# Designing a nanobody against flavodoxin

The binder covers a surface of flavodoxin where tryptophan-bearing and glycine-rich loops lie beside a helix and the ends of several strands. It is a 115-residue nanobody whose binding loops are called CDRs, and numbering runs sequentially along each chain. All structures and outcomes here come from computation, not experiment.

Target sequence: MADQTLIVYYSWSGNTRKVARIIHEIVGGDIVELEPEEPYPKSYNATLERAKREIQSGYRPPLKTKIEKIETYGTVFIGSPNWWGTIAPPITSFLSQYNLSGKTIAPFFTHGGGGLQRMLDDLKKLCPNAKILQPFVVYGGGRGNLKDRVYRWLVEIGVVGR

Starting binder: QVQLQESGGGLVQPGGSLRLSCAASGSFFSIFDMGWYRQPPGKQREWVATITSEGRTEYADSVKGRFAISRDNAKNTVYLQMNDLKPEDTAVYYCNAYGLDRGSWGQGTQVTVSS

The two are predicted to dock like this:
């Protein structure tokens, strides 16, 4: 029954979106970018400040984005930038609104140099009843070999054969 | 947005000391977690030390007890005090400001430990 693939992500800089699009090109399925009702500013510093406040307070921004029939997806790719060492607040909002119990989650994360930090741990806390696969973690928007690295990851986690 | 400039590198004998500085231009230095990385000749960039915006520090095993990271928020500067330097510490040293998923790297400063 739940045999479809969903790729859901938030992206501010475009880095996470680039990875999401490559995953979608390889695996197909539905792809959805989360949009908070109040968009983050375009300014790096303004976004940095707002993100820190929201993460420190545990604020979950309301989303414009609605996902119909979440129950039809068995595999969910969840993409987030590393913001202040953790997942971005729109992803936290998504995880709080949808029941992912029993699903397989394949995380993909982009970062500005800090690597994984608390991202995987914080995602696991919000999805304790899901099977969470090894994440894909990449600096920035990747380099010229990004598609090959994503493909190898998809093979390693058992989503793509070969 | 945030521009970083490393300085303080140079040539030093084994057992010597250097203090690296990373000066930040732009706003909001005090709210960043900051890191030092290094790239030895012919190798990939590797993590050295982190200092959080609250002042907590963490170090790679290879430098614990010899290196100390600190910050001066009034001067928008992070430091790396490097003591008891060894030839394997030879590298270009970079600082990085951790905030969002865009890299904020400096230009790097060369440290060479040689007799």
């Amino acid at each position: 029954m739940a045999d479809q693939t969903l790729i859901v992500y938030y992206s501010w800089s475009g880095n996470t979106r680039k990875v999401a699009r490559i995953i979608h090109e390889i695996v197909g399925g539905d792809i959805v970018e989360l949009e908070p009702e109040e968009p983050y500013p375009k300014s790096y510093n303004a976004t940095l400040e707002r993100a820190k406040r929201e993460i420190q307070s545990g604020y979950r921004p309301p989303l414009k984005t609605k996902i119909e029939k979440i129950e039809t997806y068995g595999t969910v790719f969840i993409g987030s930038p590393n913001w202040w060492g953790t997942i971005a607040p729109p992803i936290t909002s998504f995880l709080s609104q949808y029941n992912l119990s029993g699903k397989t989650i394949a995380p993909f994360f982009t970062h500005g140099g800090g690597g994984l930090q608390r991202m995987l741990d914080d995602l696991k806390k919000l999805c304790p009843n899901a099977k969470i696969l090894q994440p894909f973690v990449v600096y920035g928007g990747g380099r010229g070999n990004l598609k090959d690295r994503v493909y190898r990851w998809l093979v390693e986690i058992g989503v793509v054969g070969r | 947005q945030v521009q970083l400039q490393e300085s303080g590198g140079g040539l030093v004998q084994p057992g010597g000391s250097l203090r690296l500085s990373c000066a930040a231009s732009g706003s909001f230095f005090s709210i960043f977690d900051m890191g030092w990385y290094r790239q030895p000749p012919g190798k990939q960039r590797e993590w050295v030390a982190t200092i959080t915006s609250e002042g907590r520090t963490e170090y790679a095993d290879s430098v614990k007890g010899r290196f100390a990271i600190s910050r001066d928020n009034a001067k928008n500067t992070v430091y790396l005090q490097m003591n008891d330097l060894k030839p394997e510490d030879t590298a270009v040293y970079y600082c990085n400001a951790y905030g969002l998923d865009r890299g904020s790297w400096g230009q790097g400063t060369q440290v060479t430990v040689s007799s």

Each design makes one edit to the working design, the best binder so far, and is compared with it.

## 1. Arginine 102 to glycine

Arg102, in CDR3, rests against target Trp12. Is the interaction likely to be reinforced by changing it to glycine?

Result: No, likely undermined, and the edit is dropped. No reliable binding arrangement emerges. Glycine probably gives up the tryptophan contact and loosens the loop.

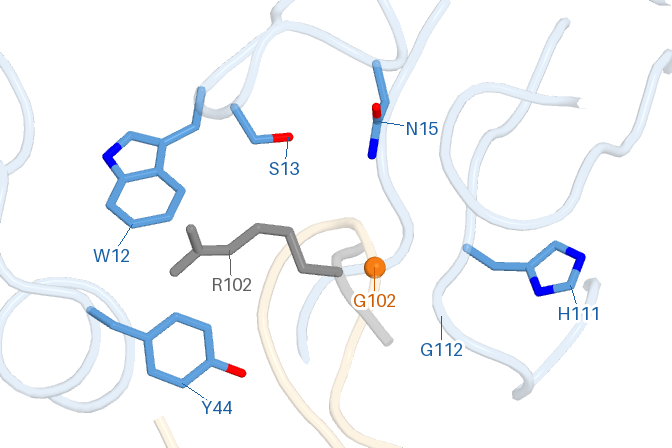
Arginine 102 to glycine near target Trp12, Ser13 and Tyr44, with the old side chain gray, the new one orange and target residues blue. Here and below, any dashes link polar atoms that lie close in one sampled model; some don't hold up in repeat predictions, and the text doesn't count them.

## 2. Glycine 103 to aspartate

Gly103, in CDR3, grazes target Gly112 and Tyr139. Quick sanity check on aspartate here: gain, loss, or wash?

Result: A large predicted loss, so glycine stays. The binder cannot be placed with confidence. A charged side chain may not fit, or the loop may need glycine's backbone freedom.

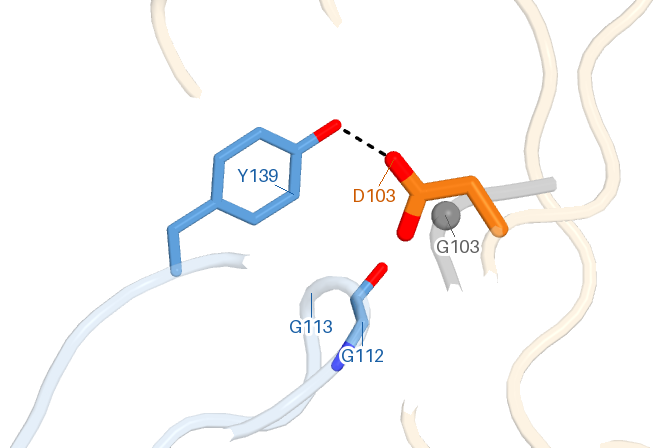
Glycine 103 to aspartate, with target Gly112, Gly113 and Tyr139.

## 3. Glycine 99 to aspartate

Gly99, in CDR3, forms a backbone-to-backbone hydrogen bond with target Trp84. Is binding better after glycine 99 to aspartate, or not?

Result: Not. It is predicted to be far worse, and the edit is discarded. The pose becomes uncertain, perhaps because such closely paired backbones leave no room for a side chain.

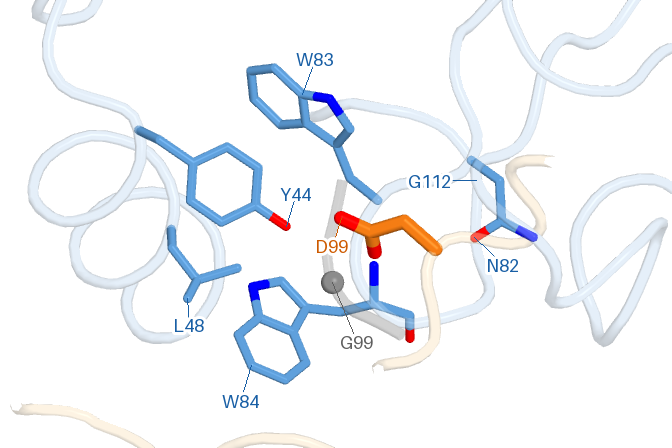
Glycine 99 to aspartate, overlaid on the earlier pose, with target Tyr44, Leu48, Trp83 and Trp84.

## 4. Isoleucine 31 to proline

Ile31, in CDR1, lies against target Trp84 and hydrogen-bonds through its backbone to target Lys52. How is the thermodynamic favourability of binding affected by proline here?

Result: It is predicted to go up, and this becomes the working design. Pro31 only brushes those two residues, and binder Gln1 leaves target Tyr44. However, hydrogen bonds appear from binder Asp33 to target Gln117 and from binder Leu100's backbone to Tyr44. Proline's rigid ring may help by shaping the loop.

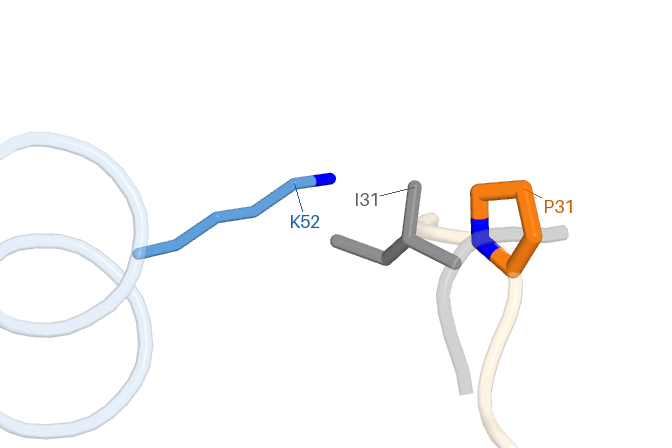
Isoleucine 31 to proline near target Lys52, with the old binder overlaid on the new pose.

## 5. Phenylalanine 32 to leucine

Phe32, in CDR1, sits against target Leu48 and Trp84. Does changing it to leucine weaken binding?

Result: No, it is predicted to strengthen it, and the edit is carried forward. Leu32 keeps both partners, while binder Ser30 now reaches Trp84. A smaller hydrophobic side chain may let the loop settle more comfortably.

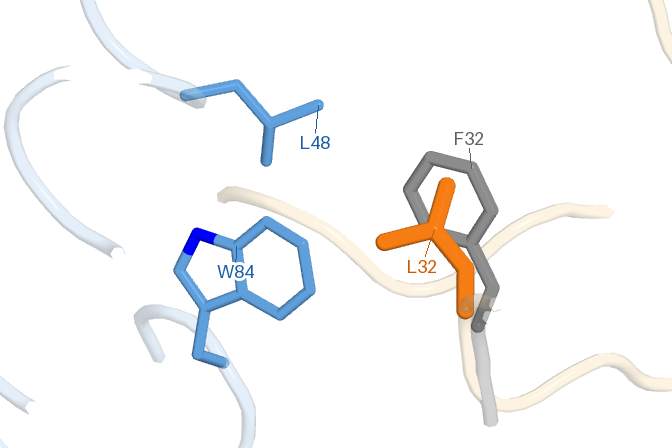
Phenylalanine 32 to leucine, with target Leu48 and Trp84.

## 6. Tyrosine 98 to serine

Tyr98, in CDR3, covers target Gly113 and Gly114. Is the interaction likely to be reinforced by serine in its place?

Result: No, likely undermined badly, so tyrosine stays. Ser98 touches only target Gly112, and binder Leu100 and Ser104 lose their hydrogen bonds to target Tyr44. Glycines expose flat backbone, which a broad ring probably covers much better.

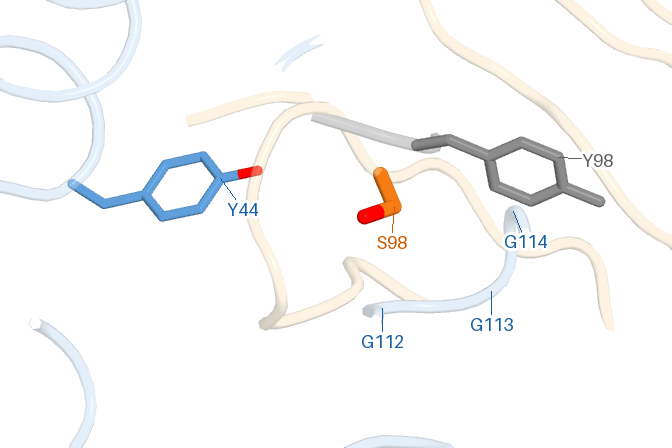
Tyrosine 98 to serine, with target Tyr44 and Gly112 to Gly114.

## 7. Serine 27 to aspartate

Ser27, in CDR1, lightly touches target Asn45 and Glu49. Is serine 27 to aspartate a gain, a loss, or a wash?

Result: A predicted loss, and the edit is set aside. Asp27 makes no lasting contact with the target, possibly because Glu49 repels its negative charge.

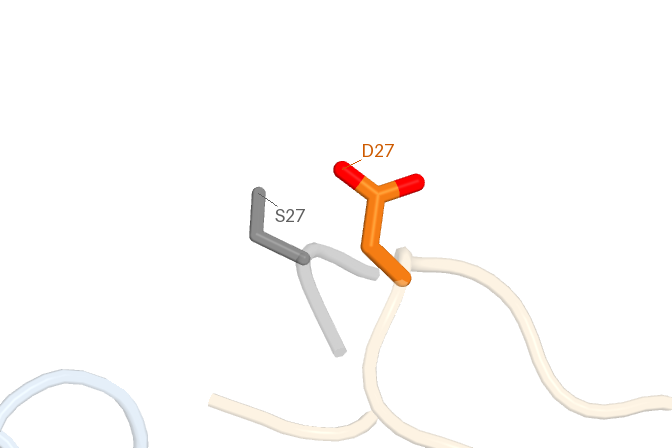
Serine 27 to aspartate, with the old binder overlaid on the new pose and no target residue near enough to draw.

## 8. Glycine 99 to phenylalanine

Gly99 still pairs with the backbone of target Trp84. Is binding better with phenylalanine here, or not?

Result: Not. It is computed to be much worse, so glycine remains. No dependable pose is found. With both a charged and an aromatic replacement faring badly, the likely problem is space or backbone shape.

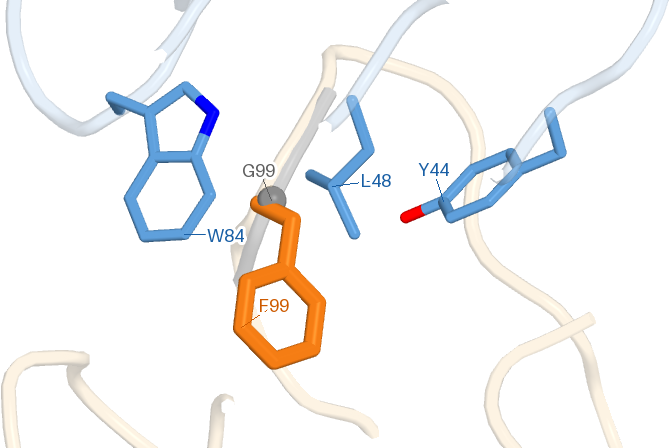
Glycine 99 to phenylalanine, with target Tyr44, Leu48 and Trp84.

## 9. Aspartate 101 to histidine

Asp101, in CDR3, hydrogen-bonds to target Ser13 and Thr110, and through its backbone to Asn15. It also nestles against target Pro81 and His111. How does histidine here affect the favourability of binding?

Result: It is predicted to fall steeply, and the edit is dropped. The model finds no convincing placement. A compact carboxylate suits a pocket of hydrogen-bond donors, and a larger, mostly neutral ring probably cannot stand in for it.

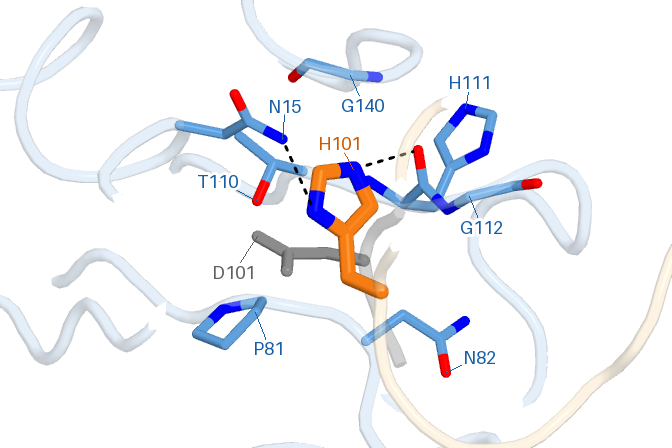
Aspartate 101 to histidine, with target Asn15, Pro81, Thr110 and His111.

## 10. Serine 104 to glycine

Ser104, in CDR3, hydrogen-bonds to target Tyr44. Does serine 104 to glycine weaken binding?

Result: Yes, greatly, by prediction, so serine is kept. Gly104 has no stable target contact. Binder Phe28 gains target Leu48, but binder Ser30 leaves target Trp84. The missing hydroxyl and a floppier loop may both contribute.

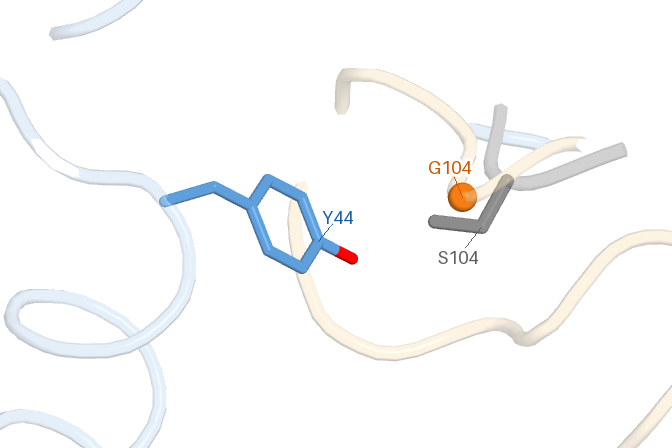
Serine 104 to glycine, with target Tyr44.

## 11. Aspartate 33 to phenylalanine

Asp33, in CDR1, hydrogen-bonds to target Gln117. Is the interaction likely to be reinforced by phenylalanine here?

Result: Yes, likely reinforced, giving a new working design. Phe33 lies against target Trp84 and Gln117, while binder Ser30 and Leu32 release Trp84. Ser30 gains a backbone hydrogen bond to target Glu49, and binder Tyr98 reaches target Gly112. Covering the tryptophan with a ring seems to outweigh the costs, which include binder Gln1 losing a hydrogen bond to target Asn45 and binder Arg56 nearing the like-charged target Arg118.

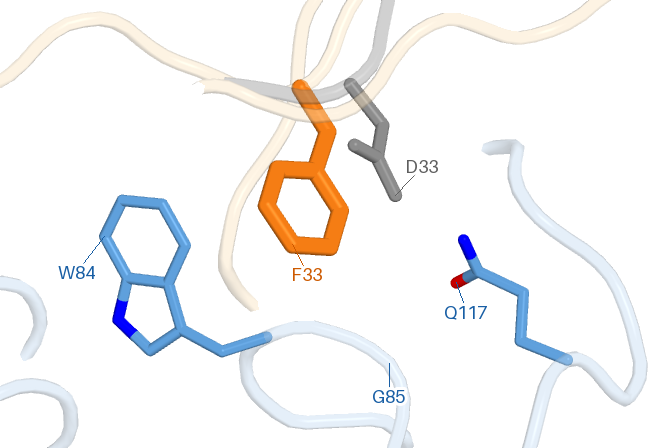
Aspartate 33 to phenylalanine, with target Trp84, Gly85 and Gln117.

## 12. Proline 31 to leucine

Pro31 only skims target Trp84. Quick check on leucine here: gain, loss, or wash?

Result: A large predicted loss, so proline stays. Leu31 meets target Lys52, and binder Phe28 gains target Asn45 and Glu49, but binder Ser30 loses its hydrogen bonds to Glu49. Binder Tyr98 trades packing against target Gln117 for a hydrogen bond to Gly114. Since proline outperforms both isoleucine and leucine, loop shape probably matters more here than direct contact.

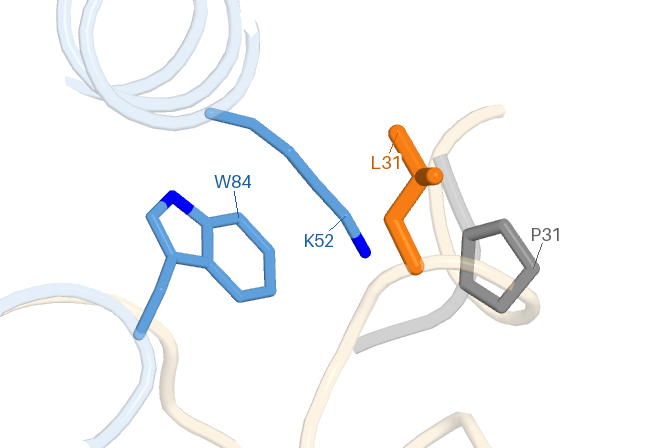
Proline 31 to leucine, with target Lys52 and Trp84.

## 13. Aspartate 101 to tyrosine

Asp101 retains its hydrogen bonds to target Ser13, Asn15 and Thr110. Is binding better after aspartate 101 to tyrosine, or not?

Result: Not. It is modelled as far worse, and aspartate remains. The binder has no trustworthy pose. Like histidine, tyrosine is probably too bulky and lacks the charge this pocket seems to suit.

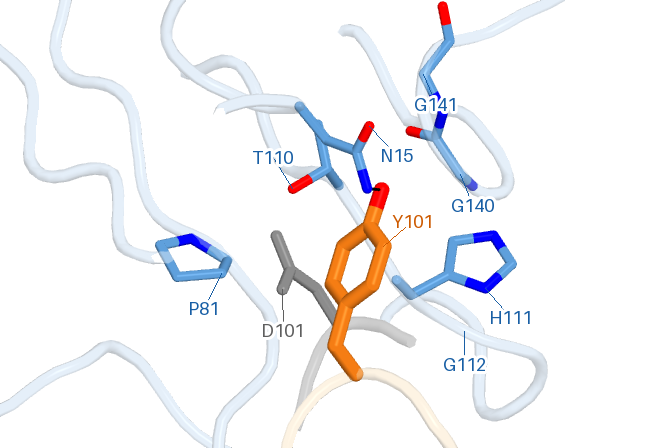
Aspartate 101 to tyrosine, with target Asn15, Pro81, Thr110 and His111.

## 14. Tyrosine 98 to threonine

Tyr98 now spans target Gly112 to Gly114, and both touches and hydrogen-bonds to Gln117. How is the favourability of binding affected by threonine here?

Result: It is expected to drop sharply, and the edit is discarded. Thr98 reaches only Gly112. Binder Leu100 and Arg102 lose contacts with target Tyr44, and binder Ser30 loses its backbone bond to target Glu49. As with serine, a hydroxyl apparently cannot replace the ring's reach.

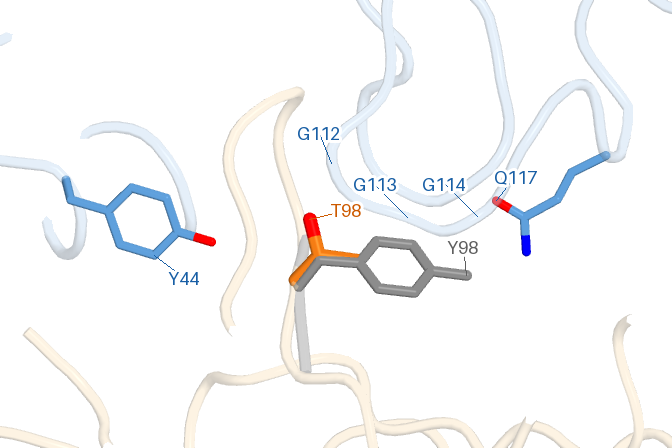
Tyrosine 98 to threonine, with target Tyr44, Gly112 to Gly114 and Gln117.

## 15. Arginine 102 to proline

Arg102 now contacts target Trp12, Ser13 and Tyr44, with a backbone hydrogen bond to Tyr44. Does arginine 102 to proline weaken binding?

Result: Yes, the predicted weakening is severe, so arginine stays. No clear pose emerges. Like glycine, proline probably forfeits the long side chain's packing, and it may also distort the backbone.

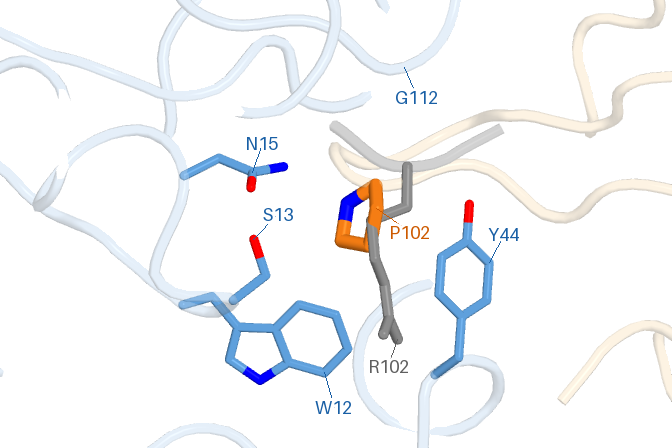
Arginine 102 to proline, with target Trp12, Ser13 and Tyr44.

## What this target wants from a binder

The best binder is design 11, which combines isoleucine 31 to proline, phenylalanine 32 to leucine and aspartate 33 to phenylalanine. It is predicted to bind far better than the start, with a confidently modelled interface.

Final binder: QVQLQESGGGLVQPGGSLRLSCAASGSFFSPLFMGWYRQPPGKQREWVATITSEGRTEYADSVKGRFAISRDNAKNTVYLQMNDLKPEDTAVYYCNAYGLDRGSWGQGTQVTVSS

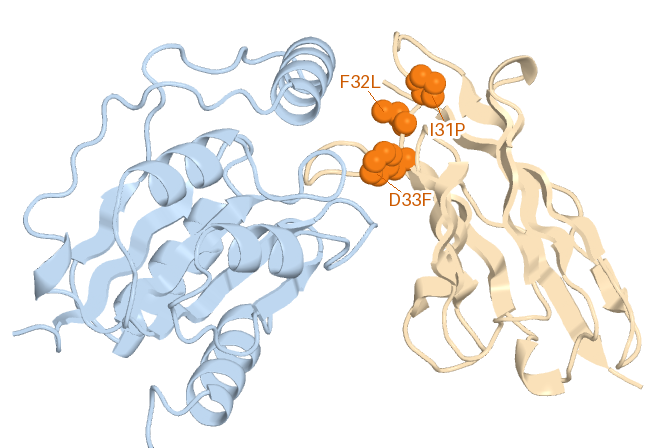
The final complex, with the target pale blue, the binder pale orange and side chains that differ from the start as orange spheres.

The predictions favor an intact CDR3 as the anchor. That means Tyr98's ring over the target's glycine loop, glycines at 99 and 103, a small acidic Asp101 in the polar pocket, a long Arg102 against target Trp12, and serine at 104. Binder Leu100 fills a largely hydrophobic patch, and Tyr37, Asn96 and Trp105 add hydrogen bonds, though these four are untested.

In CDR1, the predictions favor a rigid proline at 31, leucine at 32 against target Leu48, and an aromatic ring at 33 against target Trp84 and Gln117. They argue against adding side chains at 99 or 103, putting rings at 101, shortening 98, 102 or 104, and placing an acid at 27 near target Glu49.